The site addressed here, on a DUF2004 domain-containing protein from Clostridium, is a largely helical surface crowded with aspartate and glutamate. A binder must displace water from these carboxylates and repay the cost with charge pairs, hydrogen bonds or close packing. The binder is a nanobody that starts with arginine-rich CDR loops. Every structure and every effect on binding below is computed, not measured.

Target sequence: MNKSGIIKFLNENELSDIQEIEYKEGLVLRFFYDFDDVELDGAKAYSNEESDYEEESAEWYSEFFLPYLNDTAIDNVTDIVDELNEEFGVETQFISYDIDSSNYSYNEFVAVFFEGDKKIDIDDVMDELGL

Starting nanobody: QVQLQESGGGLVQAGGSLRLSCAASGGTRRFRTMGWFRQAPGKEREFVAASRRRGGSTYYADSVRGRFTISRDNAKNTVYLEMNSLKPEDTAVYYCAAAYRISPFPASELAYKFWGQGTQVTVSS

Predicted starting complex, target first:
Amino acid sequence: MNKSGIIKFLNENELSDIQEIEYKEGLVLRFFYDFDDVELDGAKAYSNEESDYEEESAEWYSEFFLPYLNDTAIDNVTDIVDELNEEFGVETQFISYDIDSSNYSYNEFVAVFFEGDKKIDIDDVMDELGL
Amino acid sequence: QVQLQESGGGLVQAGGSLRLSCAASGGTRRFRTMGWFRQAPGKEREFVAASRRRGGSTYYADSVRGRFTISRDNAKNTVYLEMNSLKPEDTAVYYCAAAYRISPFPASELAYKFWGQGTQVTVSS
Repeated sequence: MNKSGIIKFLNENELSDIQEIEYKEGLVLRFFYDFDDVELDGAKAYSNEESDYEEESAEWYSEFFLPYLNDTAIDNVTDIVDELNEEFGVETQFISYDIDSSNYSYNEFVAVFFEGDKKIDIDDVMDELGL
Repeated sequence: QVQLQESGGGLVQAGGSLRLSCAASGGTRRFRTMGWFRQAPGKEREFVAASRRRGGSTYYADSVRGRFTISRDNAKNTVYLEMNSLKPEDTAVYYCAAAYRISPFPASELAYKFWGQGTQVTVSS
């Protein structure tokens, strides 16, 4: 498995603070998707347009703003990872952490990359690492 | 340096067809979203259509749905707009747009980082 190539690919696609987490098999990486101003402004515009709630209320965040950002990050990470899988001949599973209203400028991810038919389940990885 | 080059514009009679092309070059990453906007004289630029690179997702303004078709050739970094049943109201400068990122709001100009110079489409009555 080309670990340095995978890390470089993720960096080139604007995923940040990539950290390897030691695990018995596969390659486990933690990284962040940092929202730019366009994405944040879009989330605000969407939330104000689709919601009857006051801007920045608890319901505004939990039902509109944070789900919009989380979906945006997952869509982009999925597309990046699918491209990586084709280029490096690996399979990937990942999980995203929830975003809260006090800390929404980025979305945190943990992913496992593995080769061949050896299936690695991200849920098992997270449980075994206590994450 | 990213360059978007539109082609295929011109003069056509109402009811006719045109096919626009936009080739993108010079990017350091893949263009995950490409699309078309248009601007008629004295009006604001408006969304026409967009397409994602993967998964075949397409998006259309209500005013063109059923008449226009967007497609992509990812190997050539090229997006196409096939325009059928053209109306005088379709007369505008058509702009190609591209982004490295996927937006859940592809009809917004803010979703796109790169823009072409535009190609004129004129539909005569």

Residues are numbered sequentially along each chain, not by an antibody scheme. Each round mutates the incumbent, the best design so far, and is judged against it.

## Round 1: R32H

Under the R32H variant, interaction with the target is predicted to be strongly disfavoured. In CDR1, R32 forms salt bridges with target D79 and E83, hydrogen-bonds to N13 and lies against D79 and I80. The mutant cannot be placed reliably, probably because histidine is shorter and mostly uncharged.

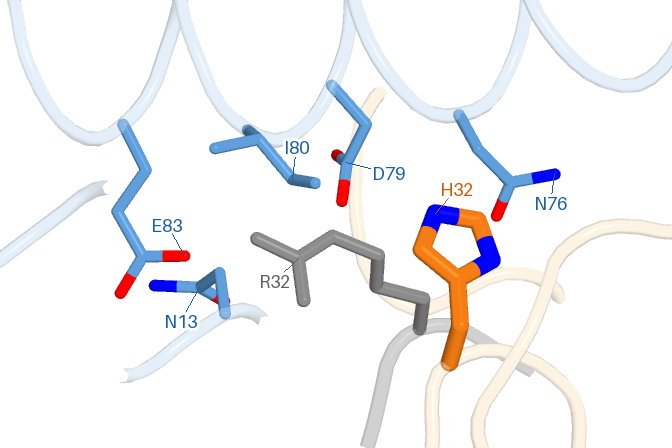
R32H, with the old side chain in gray, the new one in orange and target N13, N76, D79, I80 and E83 in blue. Here and below, any dashes link polar atoms that lie close in one sampled model; the discussion ignores those that don't recur across predictions.

## Round 2: R32Q

Introduced into this binder, R32Q is a large predicted setback. Glutamine can donate hydrogen bonds but cannot form salt bridges with target D79 and E83. The pose again becomes uncertain, suggesting that polarity alone is insufficient here.

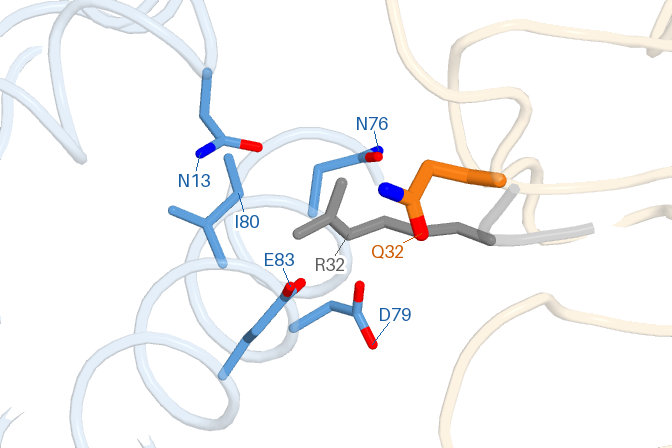
R32Q near target N13, D79, I80 and E83.

## Round 3: F105Y

F105Y, compared with the incumbent, produces about equivalent predicted binding. In CDR3, F105 only grazes target Y68, whereas tyrosine rests against both Y46 and Y68. Meanwhile, binder R32 loses its packing against target D79. The added aromatic contact brings no net gain, and F105 stays.

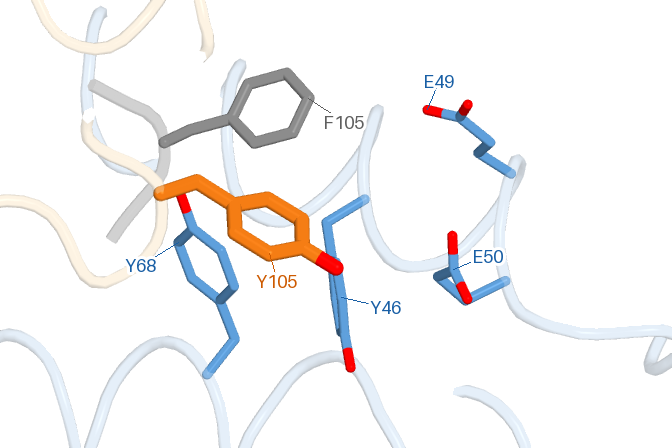
F105Y near target Y46 and Y68.

## Round 4: R53S

For R53S, the model expects binding to rise. This CDR2 arginine makes only marginal contact with target E83, while serine hydrogen-bonds to D79. A short, well-placed hydroxyl appears more useful than a long, unpaired cation, even though binder R52 loses its salt bridge to target D75. R53S is carried forward.

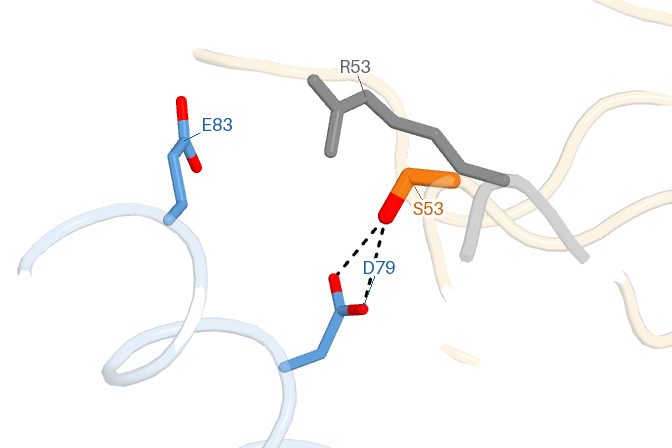
R53S near target D79 and E83.

## Round 5: R32H

The predicted effect of R32H, now alongside S53, is strongly negative. In this incumbent R32 also hydrogen-bonds to the backbone of target D79. With histidine the complex again has no dependable geometry, so the CDR2 change does not compensate.

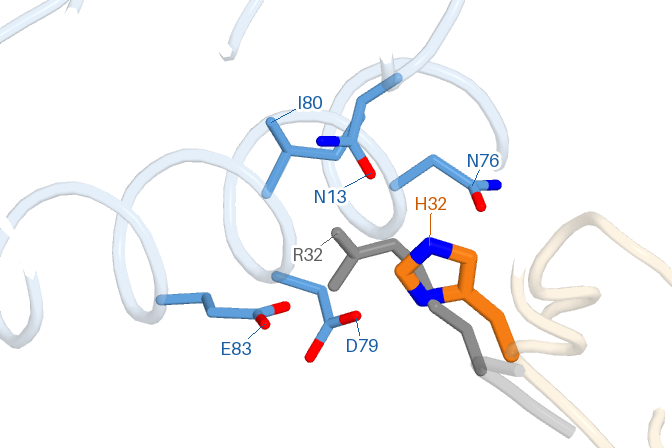
R32H near target N13, N76, D79, I80 and E83.

## Round 6: R29K

The model suggests that R29K leaves affinity about where it was. Lysine preserves this CDR1 position's salt bridge and packing with target E14 but loses the hydrogen bond to the E12 backbone. That bond seems dispensable, and the incumbent keeps R29.

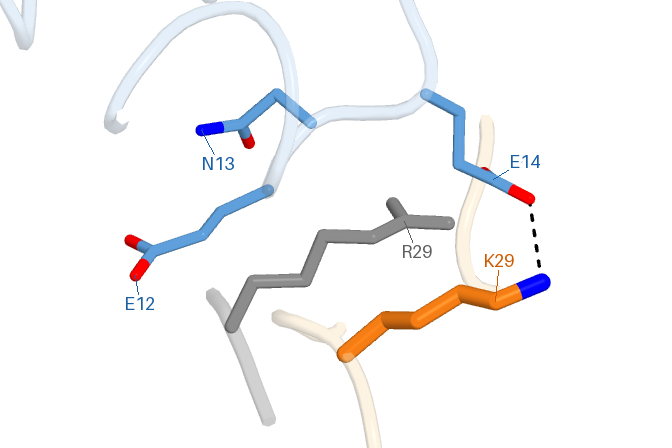
R29K near target E12, N13 and E14.

## Round 7: R54K

Under R54K, the modelled interaction is essentially unaffected. Lysine retains the salt bridge from CDR2 to target E86 but gives up arginine's packing against D79 and D82, while binder R52 regains target D75. These changes may offset one another, and the mutation is not kept.

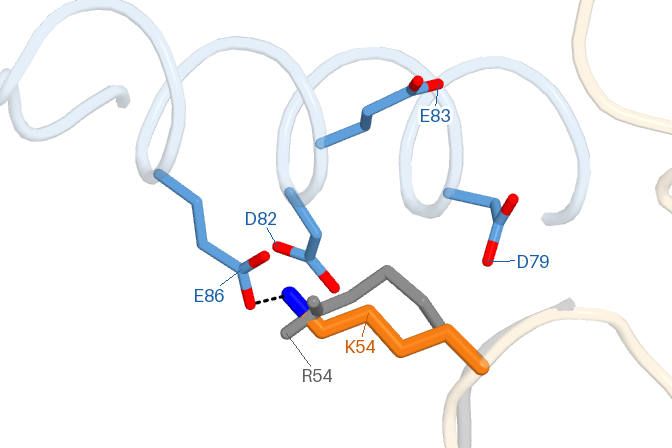
R54K near target D79, D82 and E86.

## Round 8: S53Y/R101E

Introduced together, S53Y/R101E are a major setback for predicted binding. In CDR3, R101 forms salt bridges with target E14, D36 and E39 and hydrogen-bonds to Y33 and the D34 backbone. Glutamate would bring negative charge into this acidic cluster, while tyrosine replaces the small serine bonded to target D79. No reliable pose emerges. Repulsion is a plausible cause, but neither mutation is tested alone.

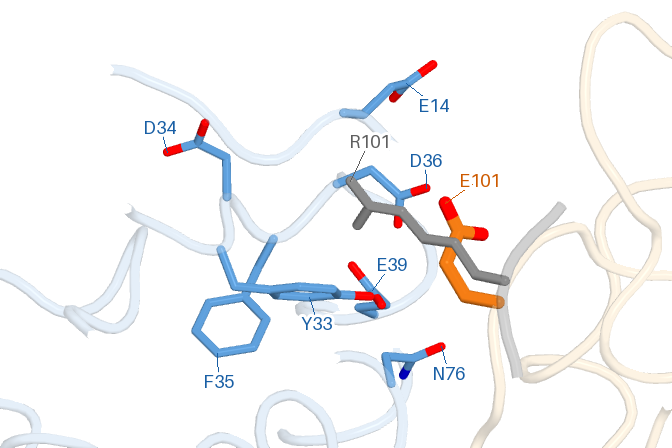
R101E near target E14, Y33, D34, D36 and E39.

## Round 9: R54S

R54S, set against the incumbent, produces tighter predicted binding. The salt bridge to target E86 disappears, but S54 hydrogen-bonds to D79 through both side chain and backbone, and binder R52 recovers target D75. Lysine also restored that pairing without benefit, so the new bonds to D79 are the likelier explanation. R54S joins the incumbent.

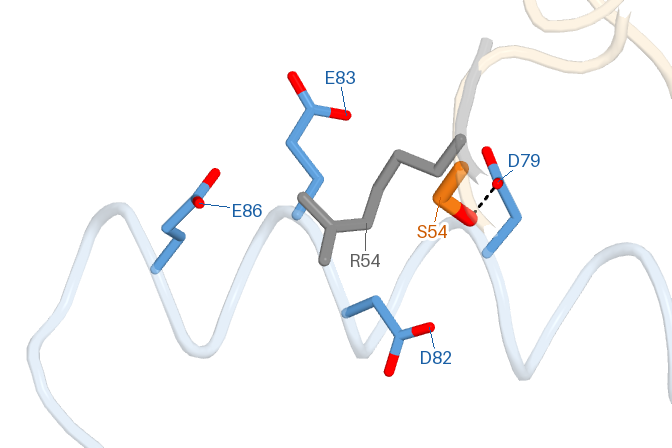
R54S near target D79, D82 and E86.

## Round 10: R30K/R32E

For R30K/R32E, the model expects binding to fall sharply, and it cannot settle on a pose. In CDR1, both arginines form salt bridges with target E83. Lysine preserves the charge at position 30, whereas glutamate reverses it at 32, beside target D79 and E83. Earlier results at position 32 point to R32E, although R30K is not isolated.

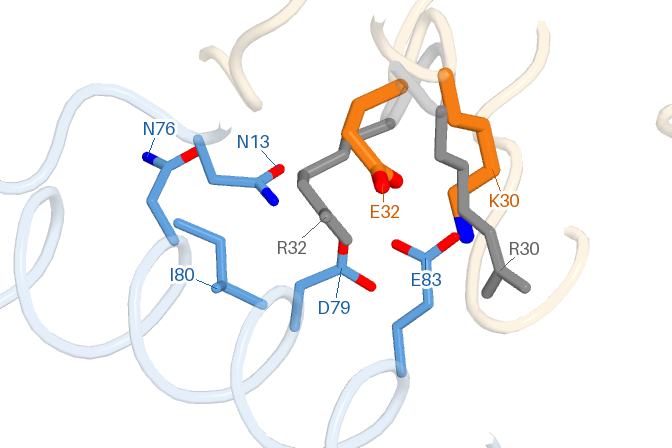
R30K/R32E near target N13, D79, I80 and E83.

## Round 11: P106I

The computed effect of P106I on binding is roughly neutral. Neither residue at this CDR3 position touches the target consistently. Neighbouring F105 loses contact with target Y68, apparently at little cost, and P106 remains.

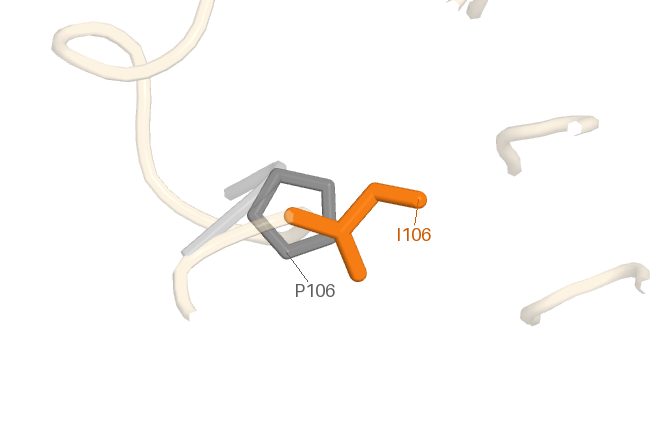
P106I, with no target residue close enough to be drawn.

## Round 12: R30S

The model suggests that R30S leaves affinity lower than before. Serine hydrogen-bonds to target E83 but lacks arginine's salt bridge and packing there, and binder R29 loses contact with target N13. Unlike positions 53 and 54, this one seems to benefit from a long, charged side chain, so R30 stays.

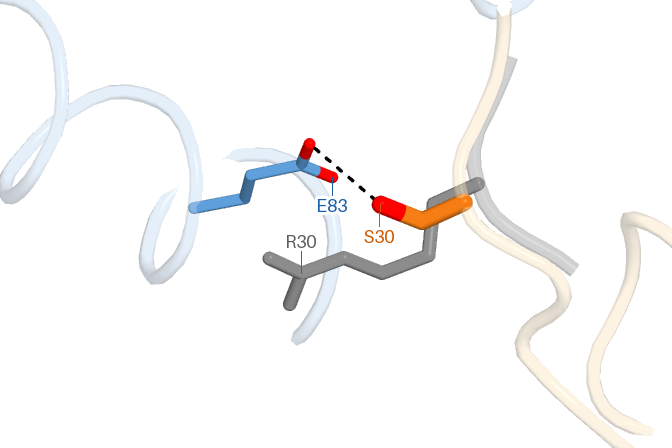
R30S near target E83.

## Round 13: I102S

Under I102S, the predicted interaction is heavily disfavoured. In CDR3, I102 lies against target D75, N76 and D79, and its backbone hydrogen-bonds to N76. With serine the binder's placement is uncertain. Serine could in principle keep the backbone bond, so the loss of nonpolar bulk is the likely cause.

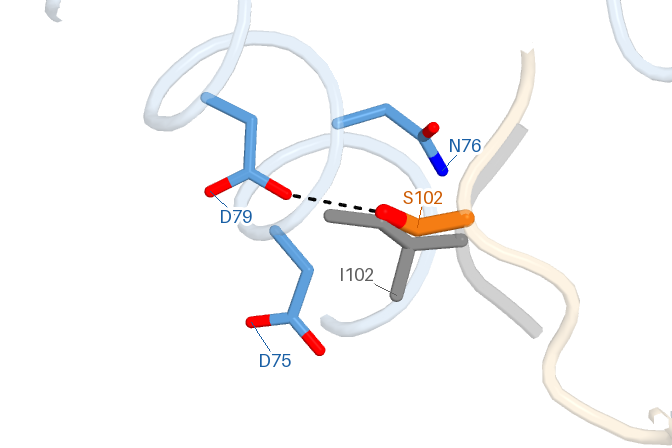
I102S near target D75, N76 and D79.

## Round 14: S57K/S103Y

Introduced into this binder, S57K/S103Y is a predicted improvement. Neither serine engages the target consistently, nor does the new K57 in CDR2. In CDR3, however, Y103 hydrogen-bonds to target D36 and lies against D36, V38 and E39, while binder R101 gains packing with D36. The contacts point to tyrosine, but lysine could contribute long-range attraction, and the two are not separated. Both are carried forward.

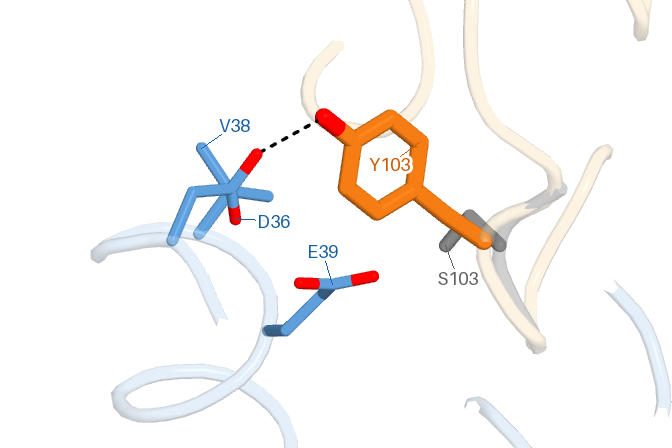
S103Y near target D36, V38 and E39.

## Round 15: S53D/S54D

S53D/S54D, compared with the incumbent, produces much looser predicted binding. Both serines hydrogen-bond to target D79. Their replacements put carboxylates close to that same acid, and binder D54 also approaches target D75. Binder R101 and Y103 lose their packing against target D36, suggesting that repulsion at CDR2 disturbs CDR3 as well.

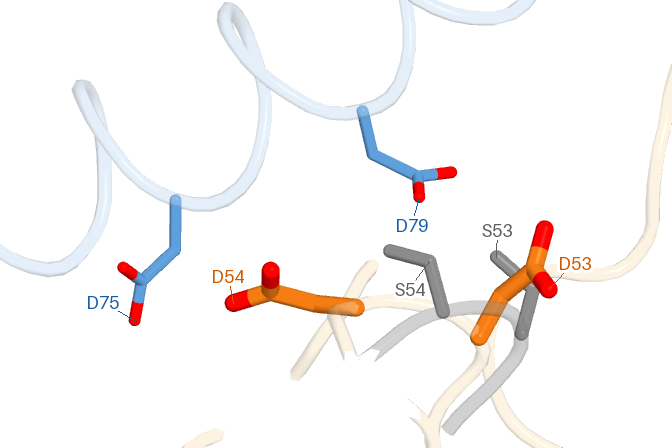
S53D/S54D near target D75 and D79, with the old binder laid onto the new pose.

## Round 16: R30G/S54I

For R30G/S54I, the model expects a steep fall in binding. Glycine gives up the salt bridge and packing with target E83. Isoleucine touches target D82 but loses serine's hydrogen bonds to D79. Both mutations remove polar contacts, and their shares of the loss cannot be assigned.

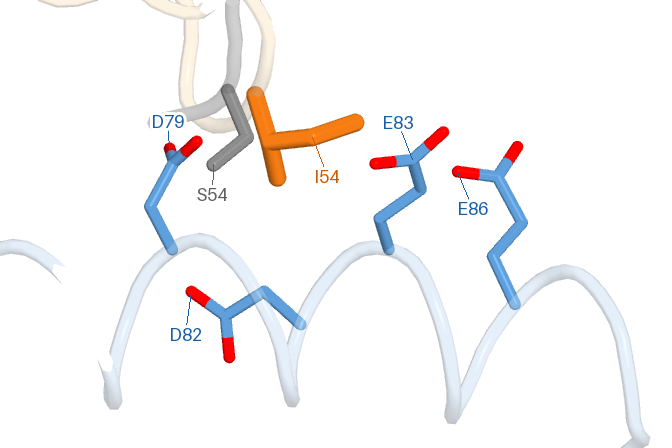
S54I near target D79, D82 and E86.

## Round 17: R52T/P104K/S108T

The predicted effect of R52T/P104K/S108T is positive, and all three are kept. In CDR3, K104 retains proline's contacts with target Y68 and T72 and adds D71, though without a salt bridge. Position 108 stays clear of the target, and T52 in CDR2 abandons the salt bridge to D75.

Binder S54 trades its side-chain hydrogen bond to target D79 for packing, R32 loses its bond to the D79 backbone, and R29 loses contact with target N13. Lysine near an acidic patch may help, but these mixed changes do not clearly explain the gain, and no mutation is isolated.

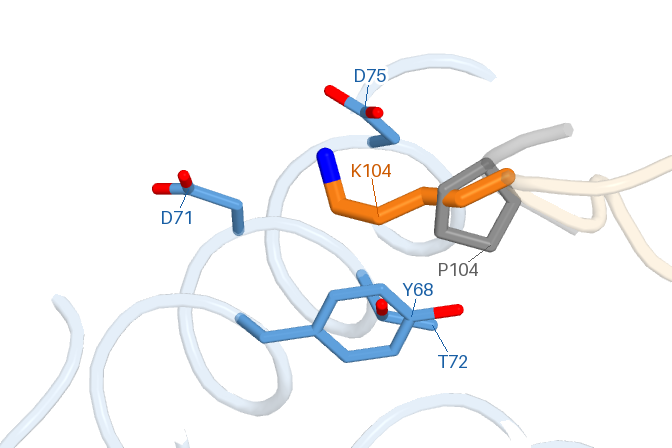
P104K near target Y68, D71, T72 and D75.

## The resulting design

The best design carries R52T/R53S/R54S/S57K/S103Y/P104K/S108T. It is predicted to bind far better than the starting nanobody, with a confidently modelled interface.

Final nanobody: QVQLQESGGGLVQAGGSLRLSCAASGGTRRFRTMGWFRQAPGKEREFVAASTSSGGKTYYADSVRGRFTISRDNAKNTVYLEMNSLKPEDTAVYYCAAAYRIYKFPATELAYKFWGQGTQVTVSS

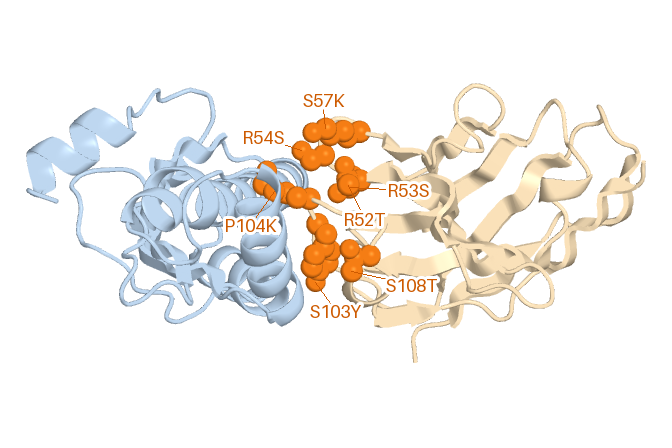
The final complex, with the target in pale blue, the binder in pale orange and side chains that differ from the start as orange spheres.

## What the predictions favour

The predictions favour positive charge where it meets target carboxylates directly. Binder position 32 needs arginine, among the residues tried, against target D79 and E83. Position 30 prefers arginine to serine at E83, and position 29 accepts arginine or lysine at E14. Binder R101 spans target E14, D36 and E39 and appears central, although it is mutated only in combination.

Elsewhere, fit seems to count for more than charge. Serines at binder positions 53 and 54 suit target D79 better than arginines, and position 102 favours isoleucine's bulk against N76 and D79. Tyrosine at 103, beside target D36, V38 and E39, and lysine at 104, along Y68, D71 and T72, are supported only as parts of combined mutations. Positions 105 and 106 tolerate the substitutions tried.

The predictions argue against replacing R32, reducing R30 or I102 to a small residue, and placing acidic side chains opposite the target's carboxylates.